Fitting a nanobody to a YbaB/EbfC family protein

An arginine stands out from a strand in the middle of this binding site, offering a positive charge at its tip and a long stem for other side chains to lean against. It belongs to our target, a YbaB/EbfC family nucleoid-associated protein from Micromonosporaceae, and the binder is a 123-residue nanobody. All the structures and binding effects described here are computed, and none is measured.

Target sequence: MTGPKFDFEDIVKTALSYRDQMAAARSELERALITGRSEDGTVTVLCNGMGRVSAVKVDPRVFDERDRDKLQQAILEAIRAAGTNAGNLVGQRMGEVEVSLS

Starting nanobody: QVQLQESGGGLVQAGSSLRLACAATGSILSVYDVGWYRQAPGKQRGMVAIIYSVGSTSYADSVKGRFTISRDNAKNTVYLQMNSLKPEDTATYYCHAENWGLLENVLESDDYWGQGTQVTVSS

The two are predicted to dock like this:
Amino acid sequence: MTGPKFDFEDIVKTALSYRDQMAAARSELERALITGRSEDGTVTVLCNGMGRVSAVKVDPRVFDERDRDKLQQAILEAIRAAGTNAGNLVGQRMGEVEVSLS
Amino acid sequence: QVQLQESGGGLVQAGSSLRLACAATGSILSVYDVGWYRQAPGKQRGMVAIIYSVGSTSYADSVKGRFTISRDNAKNTVYLQMNSLKPEDTATYYCHAENWGLLENVLESDDYWGQGTQVTVSS
């Protein structure tokens, strides 16, 4: 004779809440507008929280400089920055779900 | 019309601290990616720090651990706290703000630059 046991209905309710919160977080991430910028500021990449790229902006001064290697490096930097920012947002939103269920 | 005004620059000795401010009028800065860039004579302009609208921050390797970017939404201002200043930090510092959004289902961006504030660090 012990105190309350695992309540199966409470376990199921918690699991369904987790599923619903995860779906909401995923939907939010898909609609997010996340940028990443090269170190020299000449390239900006826009993606969503899932990492899908939707836009790239290149500063016109790039064409005046005519430096292909520098532009390629800036593009890579901007893509990496956008990916990092998207990953940070994913980590933040998933952490919030875990806390709300604890 | 968004206008950015930098302040807080000056002449200081190595090891000193300065705090730059970028105040905006004409729009709410919290929806912008806001960054500090610097340009020394004969050098290309480079990113120093950026605070993205989603809250993430990024720093140039040369300033990590010494500089901190922050946002005060109540004052519509972004700050760059610069500690342990070195002579190689001497440059004109520019504030930059860029906003991405959907307007009528078209992806749009606007960006603005301040006029710059001088930071000079003597050895």

Numbering runs sequentially along each chain and follows no antibody scheme. The arginine is target Arg37, and at the start it forms salt bridges with binder Asp33 and Glu98. The nanobody's three binding loops, CDR1, CDR2 and CDR3, cover the surrounding strands and reach a neighbouring helix. Each round makes one substitution in the best design so far and is judged against that design.

Q: What happens when binder serine 53, in CDR2, changes to glycine?

A: Predicted binding is about the same. Neither residue makes steady contact with the target, so removing the small hydroxyl side chain appears to cost nothing. The starting design stays.

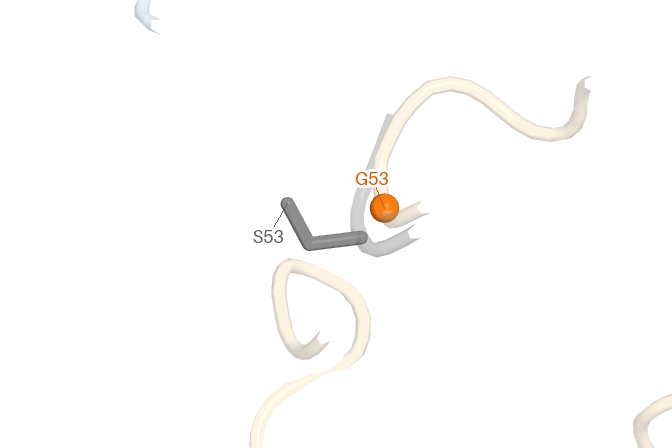
Serine 53 to glycine, with no target residue near enough to draw; close-ups show the old side chain in gray, the new in orange and target residues in blue. Here and below, any dashes link polar atoms that lie close in one sampled model; the description keeps to bonds found in a majority of the models.

Q: How does glycine 101 to aspartate, in CDR3, fare?

A: The modelled interface is essentially unchanged. Binder Gly101 only grazes target Leu33, and the aspartate finds no lasting partner for its charge. Glycine remains.

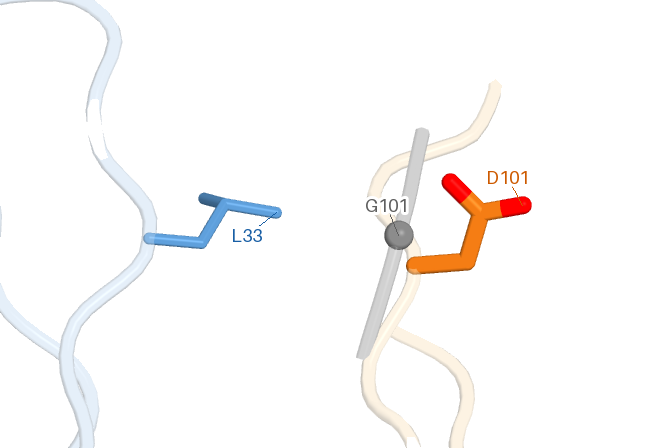
Glycine 101 to aspartate, shown with target Leu33.

Q: What about tyrosine 32 to asparagine, in CDR1?

A: Predicted binding is stronger, and this becomes the best design so far. Neither side chain touches the target steadily in this comparison, but binder Val54 gains a backbone hydrogen bond to target Gln92. The smaller residue may let the loops settle differently, though its own contacts do not explain the gain.

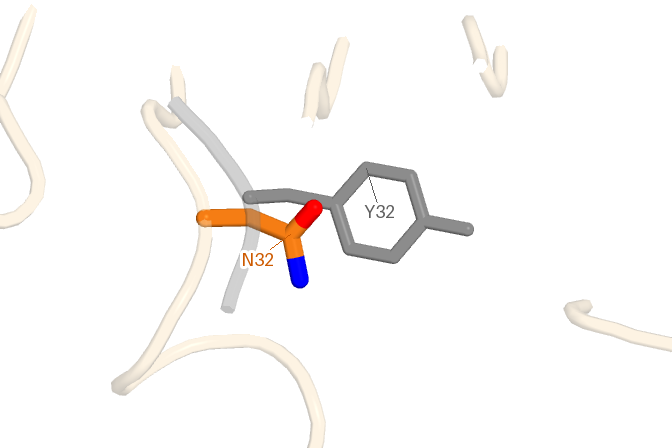
Tyrosine 32 to asparagine, with no target residue close enough to draw.

Q: What does serine 56 to aspartate do in CDR2?

A: The nanobody is predicted to bind more weakly, so serine stays. Binder Ser56 hydrogen bonds to Asn85 on the target helix. Aspartate still touches Asn85 but bonds to target Asn88 instead, and the link from binder Val54 to target Gln92 disappears. The new hydrogen bond seems a poor trade for the old ones.

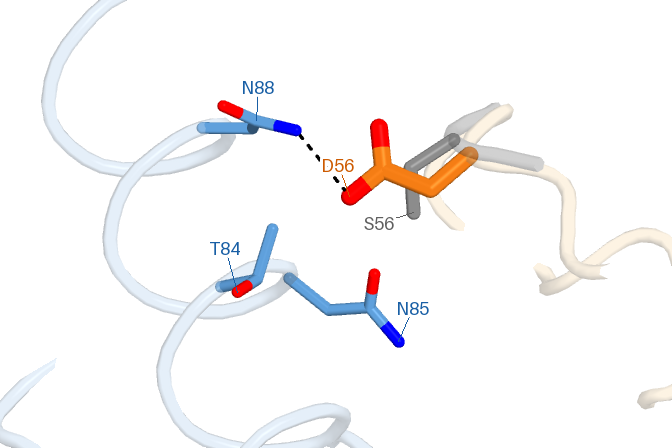
Serine 56 to aspartate, beside target Thr84, Asn85 and Asn88.

Q: How does the design respond to serine 53 to arginine?

A: There is no real change in predicted binding, and the substitution is dropped. Serine now just brushes target Leu33, while arginine makes no steady contact. Two backbone hydrogen bonds vanish, binder Arg45 to target Arg61 and binder Val54 to target Gln92, so not every lost contact carries a visible price.

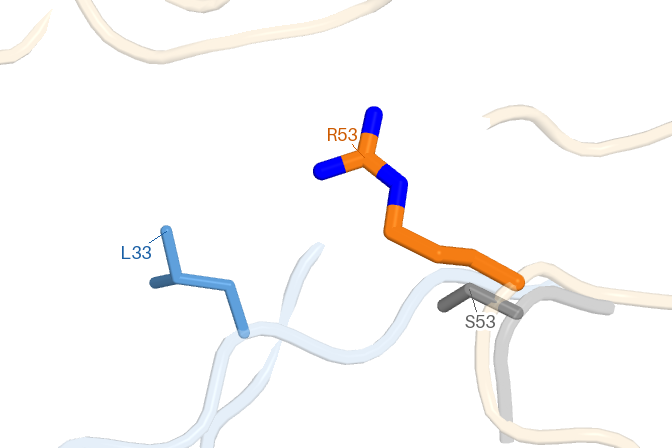
Serine 53 to arginine, shown with target Leu33.

Q: And serine 56 to glycine?

A: The modelled interface deteriorates. Glycine has no hydroxyl to bond with target Asn85 and hardly reaches it. Binder Val54 picks up contact with target Ile34 but loses its bond to target Gln92. Both replacements give up the hydrogen bond to Asn85, which suggests that it matters, and Ser56 is retained.

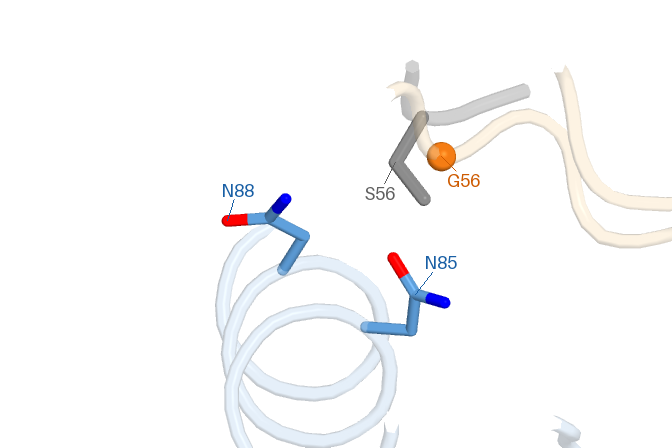
Serine 56 to glycine, beside target Asn85 and Asn88.

Q: What follows from aspartate 33 to threonine, in CDR1?

A: Predicted binding holds about level. Binder Asp33 has a hydrogen bond to target Thr35 and a salt bridge to target Arg37, whereas the neutral threonine only skims both. The contacts do not explain why this is tolerated, although binder Glu98 may be partner enough for the arginine. Aspartate stays.

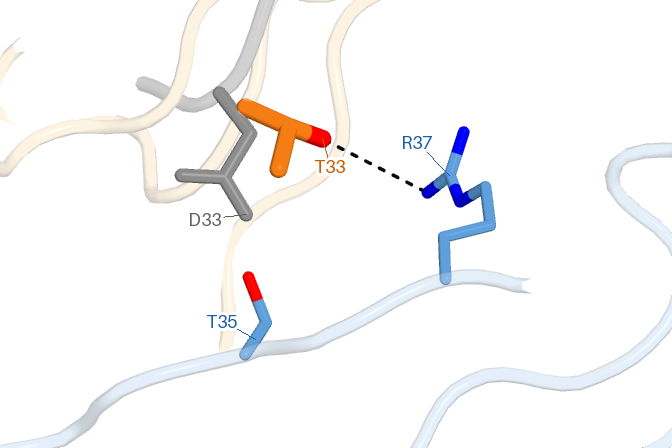
Aspartate 33 to threonine, with target Thr35 and Arg37.

Q: What is the effect of leucine 107 to tyrosine, in CDR3?

A: The nanobody is predicted to bind much more tightly, and the substitution is carried forward. Binder Leu107 lies against target Leu46 and Ala55. Tyrosine keeps Leu46 and trades Ala55 for target Leu33 and Ser54. Its broad ring probably covers this largely nonpolar patch more fully, spanning two leucines where the old side chain reached one.

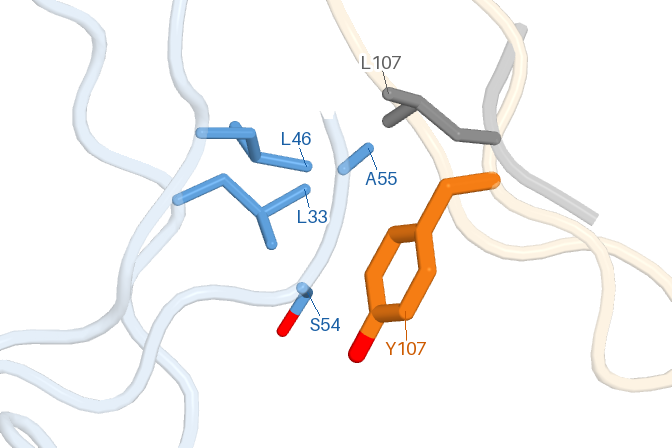
Leucine 107 to tyrosine, among target Leu33, Leu46, Ser54 and Ala55.

Q: How does glutamate 98 to tyrosine play out in CDR3?

A: Predicted binding is far weaker, so glutamate stays. Binder Glu98 forms salt bridges with both Arg37 and Lys57 of the target. Tyrosine rests against target Arg37 and Thr44 but cannot balance either positive charge, the likely cause of the drop. Binder Asn32, which by now bonds to the backbone of target Leu33 and touches target Thr35, loses both contacts, and binder Val54 parts from target Leu89.

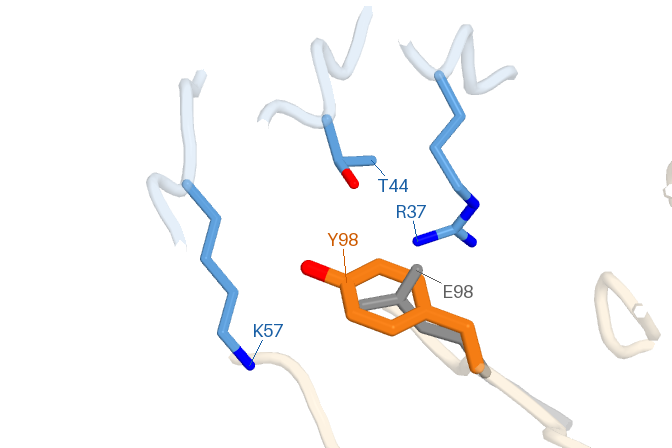
Glutamate 98 to tyrosine, with target Arg37, Thr44 and Lys57.

Q: What comes of tyrosine 59 to glutamate, in CDR2?

A: The modelled interface improves, giving a new best design so far. The tyrosine has no steady target contact, and the glutamate only brushes target Glu39, hardly an attractive partner. The gains lie in the framework, where binder Met47 adds contacts with target Arg37 and Gly41, and binder Asp61 settles against target Glu39. The benefit therefore looks indirect, perhaps a closer seating against this target loop.

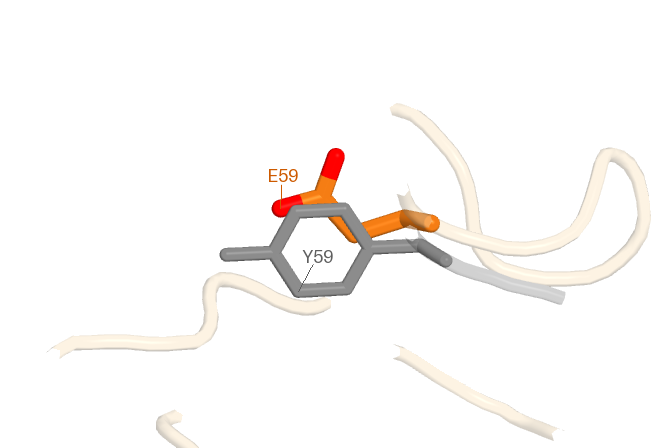
Glutamate replacing tyrosine 59, with no target residue near enough to draw.

Q: What if valine 54, in CDR2, changes to glutamine?

A: Predicted binding is weaker, and valine is kept. Binder Val54 nestles against Asn85 and Leu89 of the target helix while its backbone bonds to Gln92. Glutamine makes only glancing contact with target Ile34 and Gln92. Binder Trp100 gains target Thr44, but binder Asn32 loses its contacts and binder Asp33 its salt bridge. A compact, nonpolar side chain seems to suit this spot better than a long polar one.

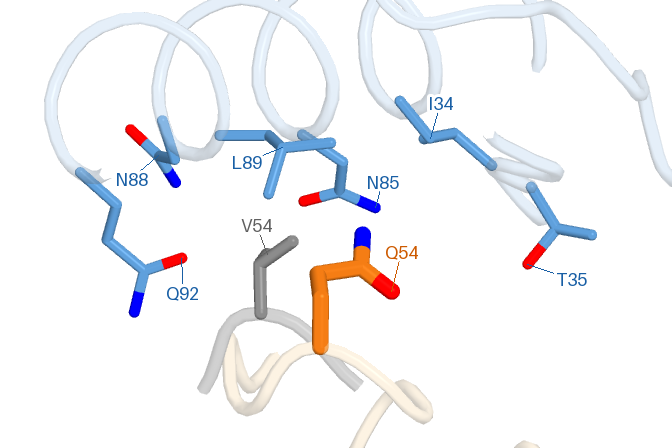
Valine 54 to glutamine, among target Ile34, Thr35, Asn85, Asn88, Leu89 and Gln92.

Q: Where does glutamate 98 to phenylalanine lead?

A: The modelled interface deteriorates sharply, and Glu98 remains. The ring touches target Arg37, Thr44 and Lys57, but both salt bridges are gone, along with the Asn32 contacts and the Asp33 salt bridge in the binder's CDR1. New contacts from binder Ser56 to target Asn88 and binder Trp100 to target Thr44 do not compensate. The two aromatic results together point to a need for negative charge here.

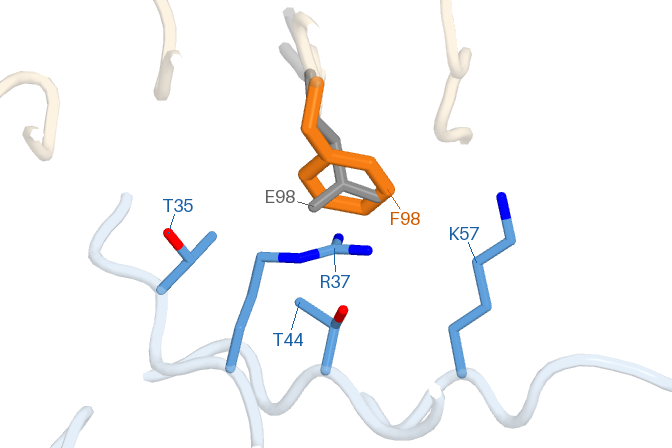
Glutamate 98 to phenylalanine, with target Thr35, Arg37, Thr44 and Lys57.

Q: What does leucine 102 to isoleucine do in CDR3?

A: Predicted binding scarcely moves. Isoleucine sits more firmly against target Leu33 than leucine does, while binder Asp61 loses touch with target Glu39. Rearranging the branches of this nonpolar side chain brings no net gain, so leucine stays.

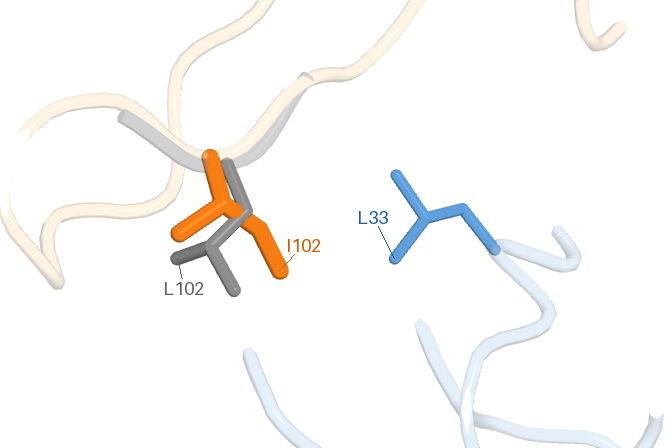
Leucine 102 to isoleucine, beside target Leu33.

Q: How does serine 56 to glycine fare now that the binder carries Tyr107 and Glu59?

A: Once again the nanobody is predicted to bind more weakly. The hydrogen bond to target Asn85 dwindles to a faint touch, and this time binder Val54 loses contact with target Leu89. Serine stays, and the repeat supports the idea that its hydroxyl helps hold CDR2 against the helix.

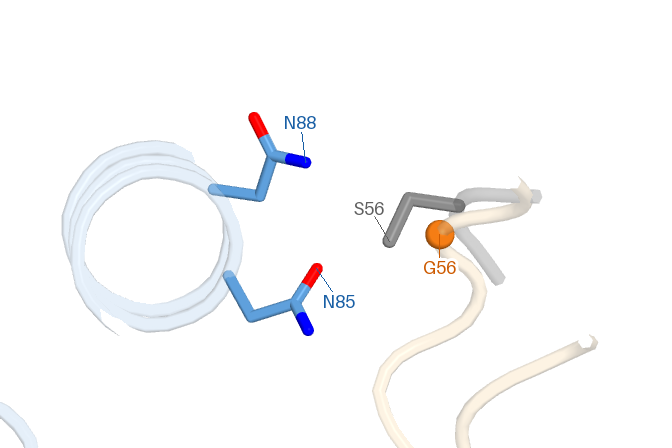
Serine 56 to glycine, shown with target Asn85 and Asn88.

Q: What happens with tyrosine 52 to serine, in CDR2?

A: Predicted binding is much weaker, so tyrosine is retained. Binder Tyr52 lies across target Thr35, Gly36 and Asn85 and hydrogen bonds to the backbone of target Arg37. Serine keeps none of this, presumably because it is too short. The losses spread, with binder Arg45 and Val54 giving up their backbone hydrogen bonds and binder Met47 leaving target Gly41.

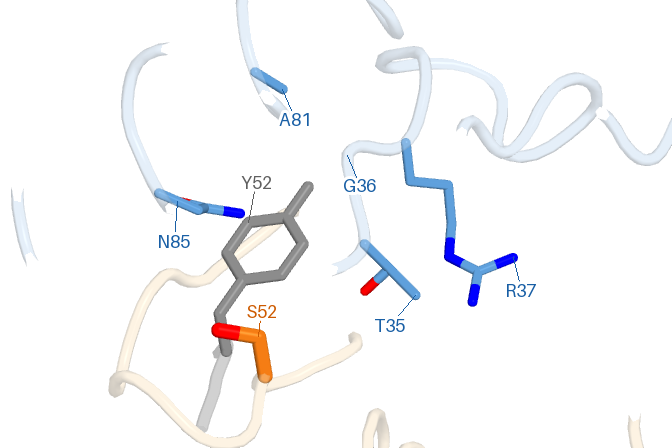
Tyrosine 52 to serine, among target Thr35, Gly36, Arg37, Ala81 and Asn85.

Q: And glycine 101 to threonine?

A: The modelled interface is neither better nor worse. Threonine, like glycine, only grazes target Leu33. As with aspartate, the added side chain seems to find little to do, and glycine stays.

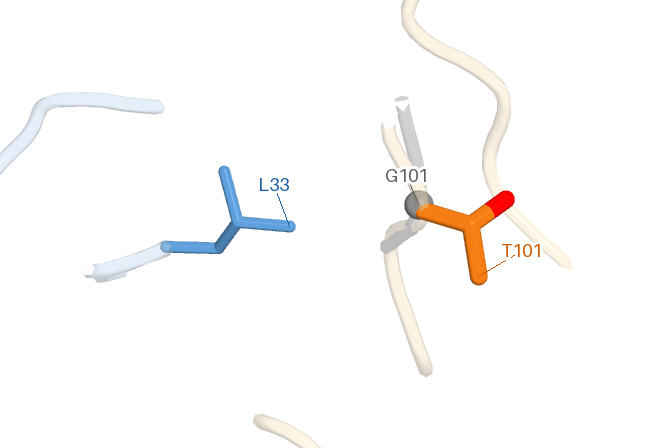
Glycine 101 to threonine, shown with target Leu33.

The best design overall carries three substitutions: tyrosine 32 to asparagine, tyrosine 59 to glutamate and leucine 107 to tyrosine. Its predicted binding is far stronger than that of the start, and its interface is modelled with confidence.

Final nanobody: QVQLQESGGGLVQAGSSLRLACAATGSILSVNDVGWYRQAPGKQRGMVAIIYSVGSTSEADSVKGRFTISRDNAKNTVYLQMNSLKPEDTATYYCHAENWGLLENVYESDDYWGQGTQVTVSS

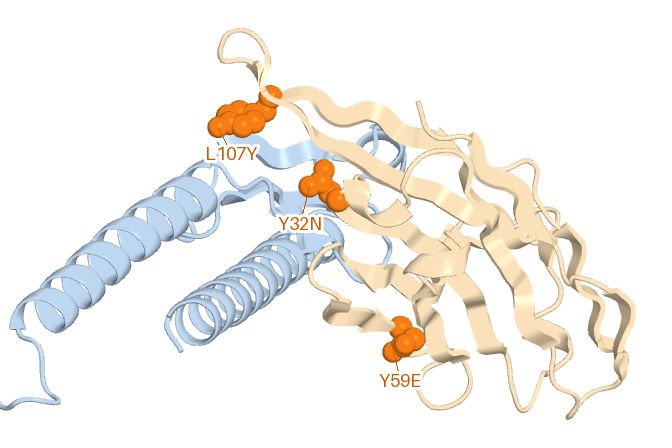
The whole final complex, with the target in pale blue, the binder in pale orange and the side chains that differ from the start as orange spheres.

So what does this target want? The predictions favor an acidic side chain at binder position 98, paired with target Arg37 and Lys57. They favor tyrosine at 52, spanning strand and helix, and tyrosine at 107, covering target Leu33 and Leu46. Along the helix, they prefer a compact nonpolar residue at binder position 54 and a serine at 56 that bonds to target Asn85. Binder Trp100 also lies across the strands, and binder Asp111 adds a salt bridge to target Lys57, though neither is varied here.

Asparagine at binder position 32 and glutamate at 59 are favored over tyrosine, possibly through indirect effects, while positions 33, 53, 101 and 102 tolerate the replacements tried without gaining from them. The changes to avoid, according to the predictions, are trading the charge at 98 for an aromatic ring, shrinking Tyr52, putting a long polar side chain at 54 and giving up the Ser56 hydroxyl.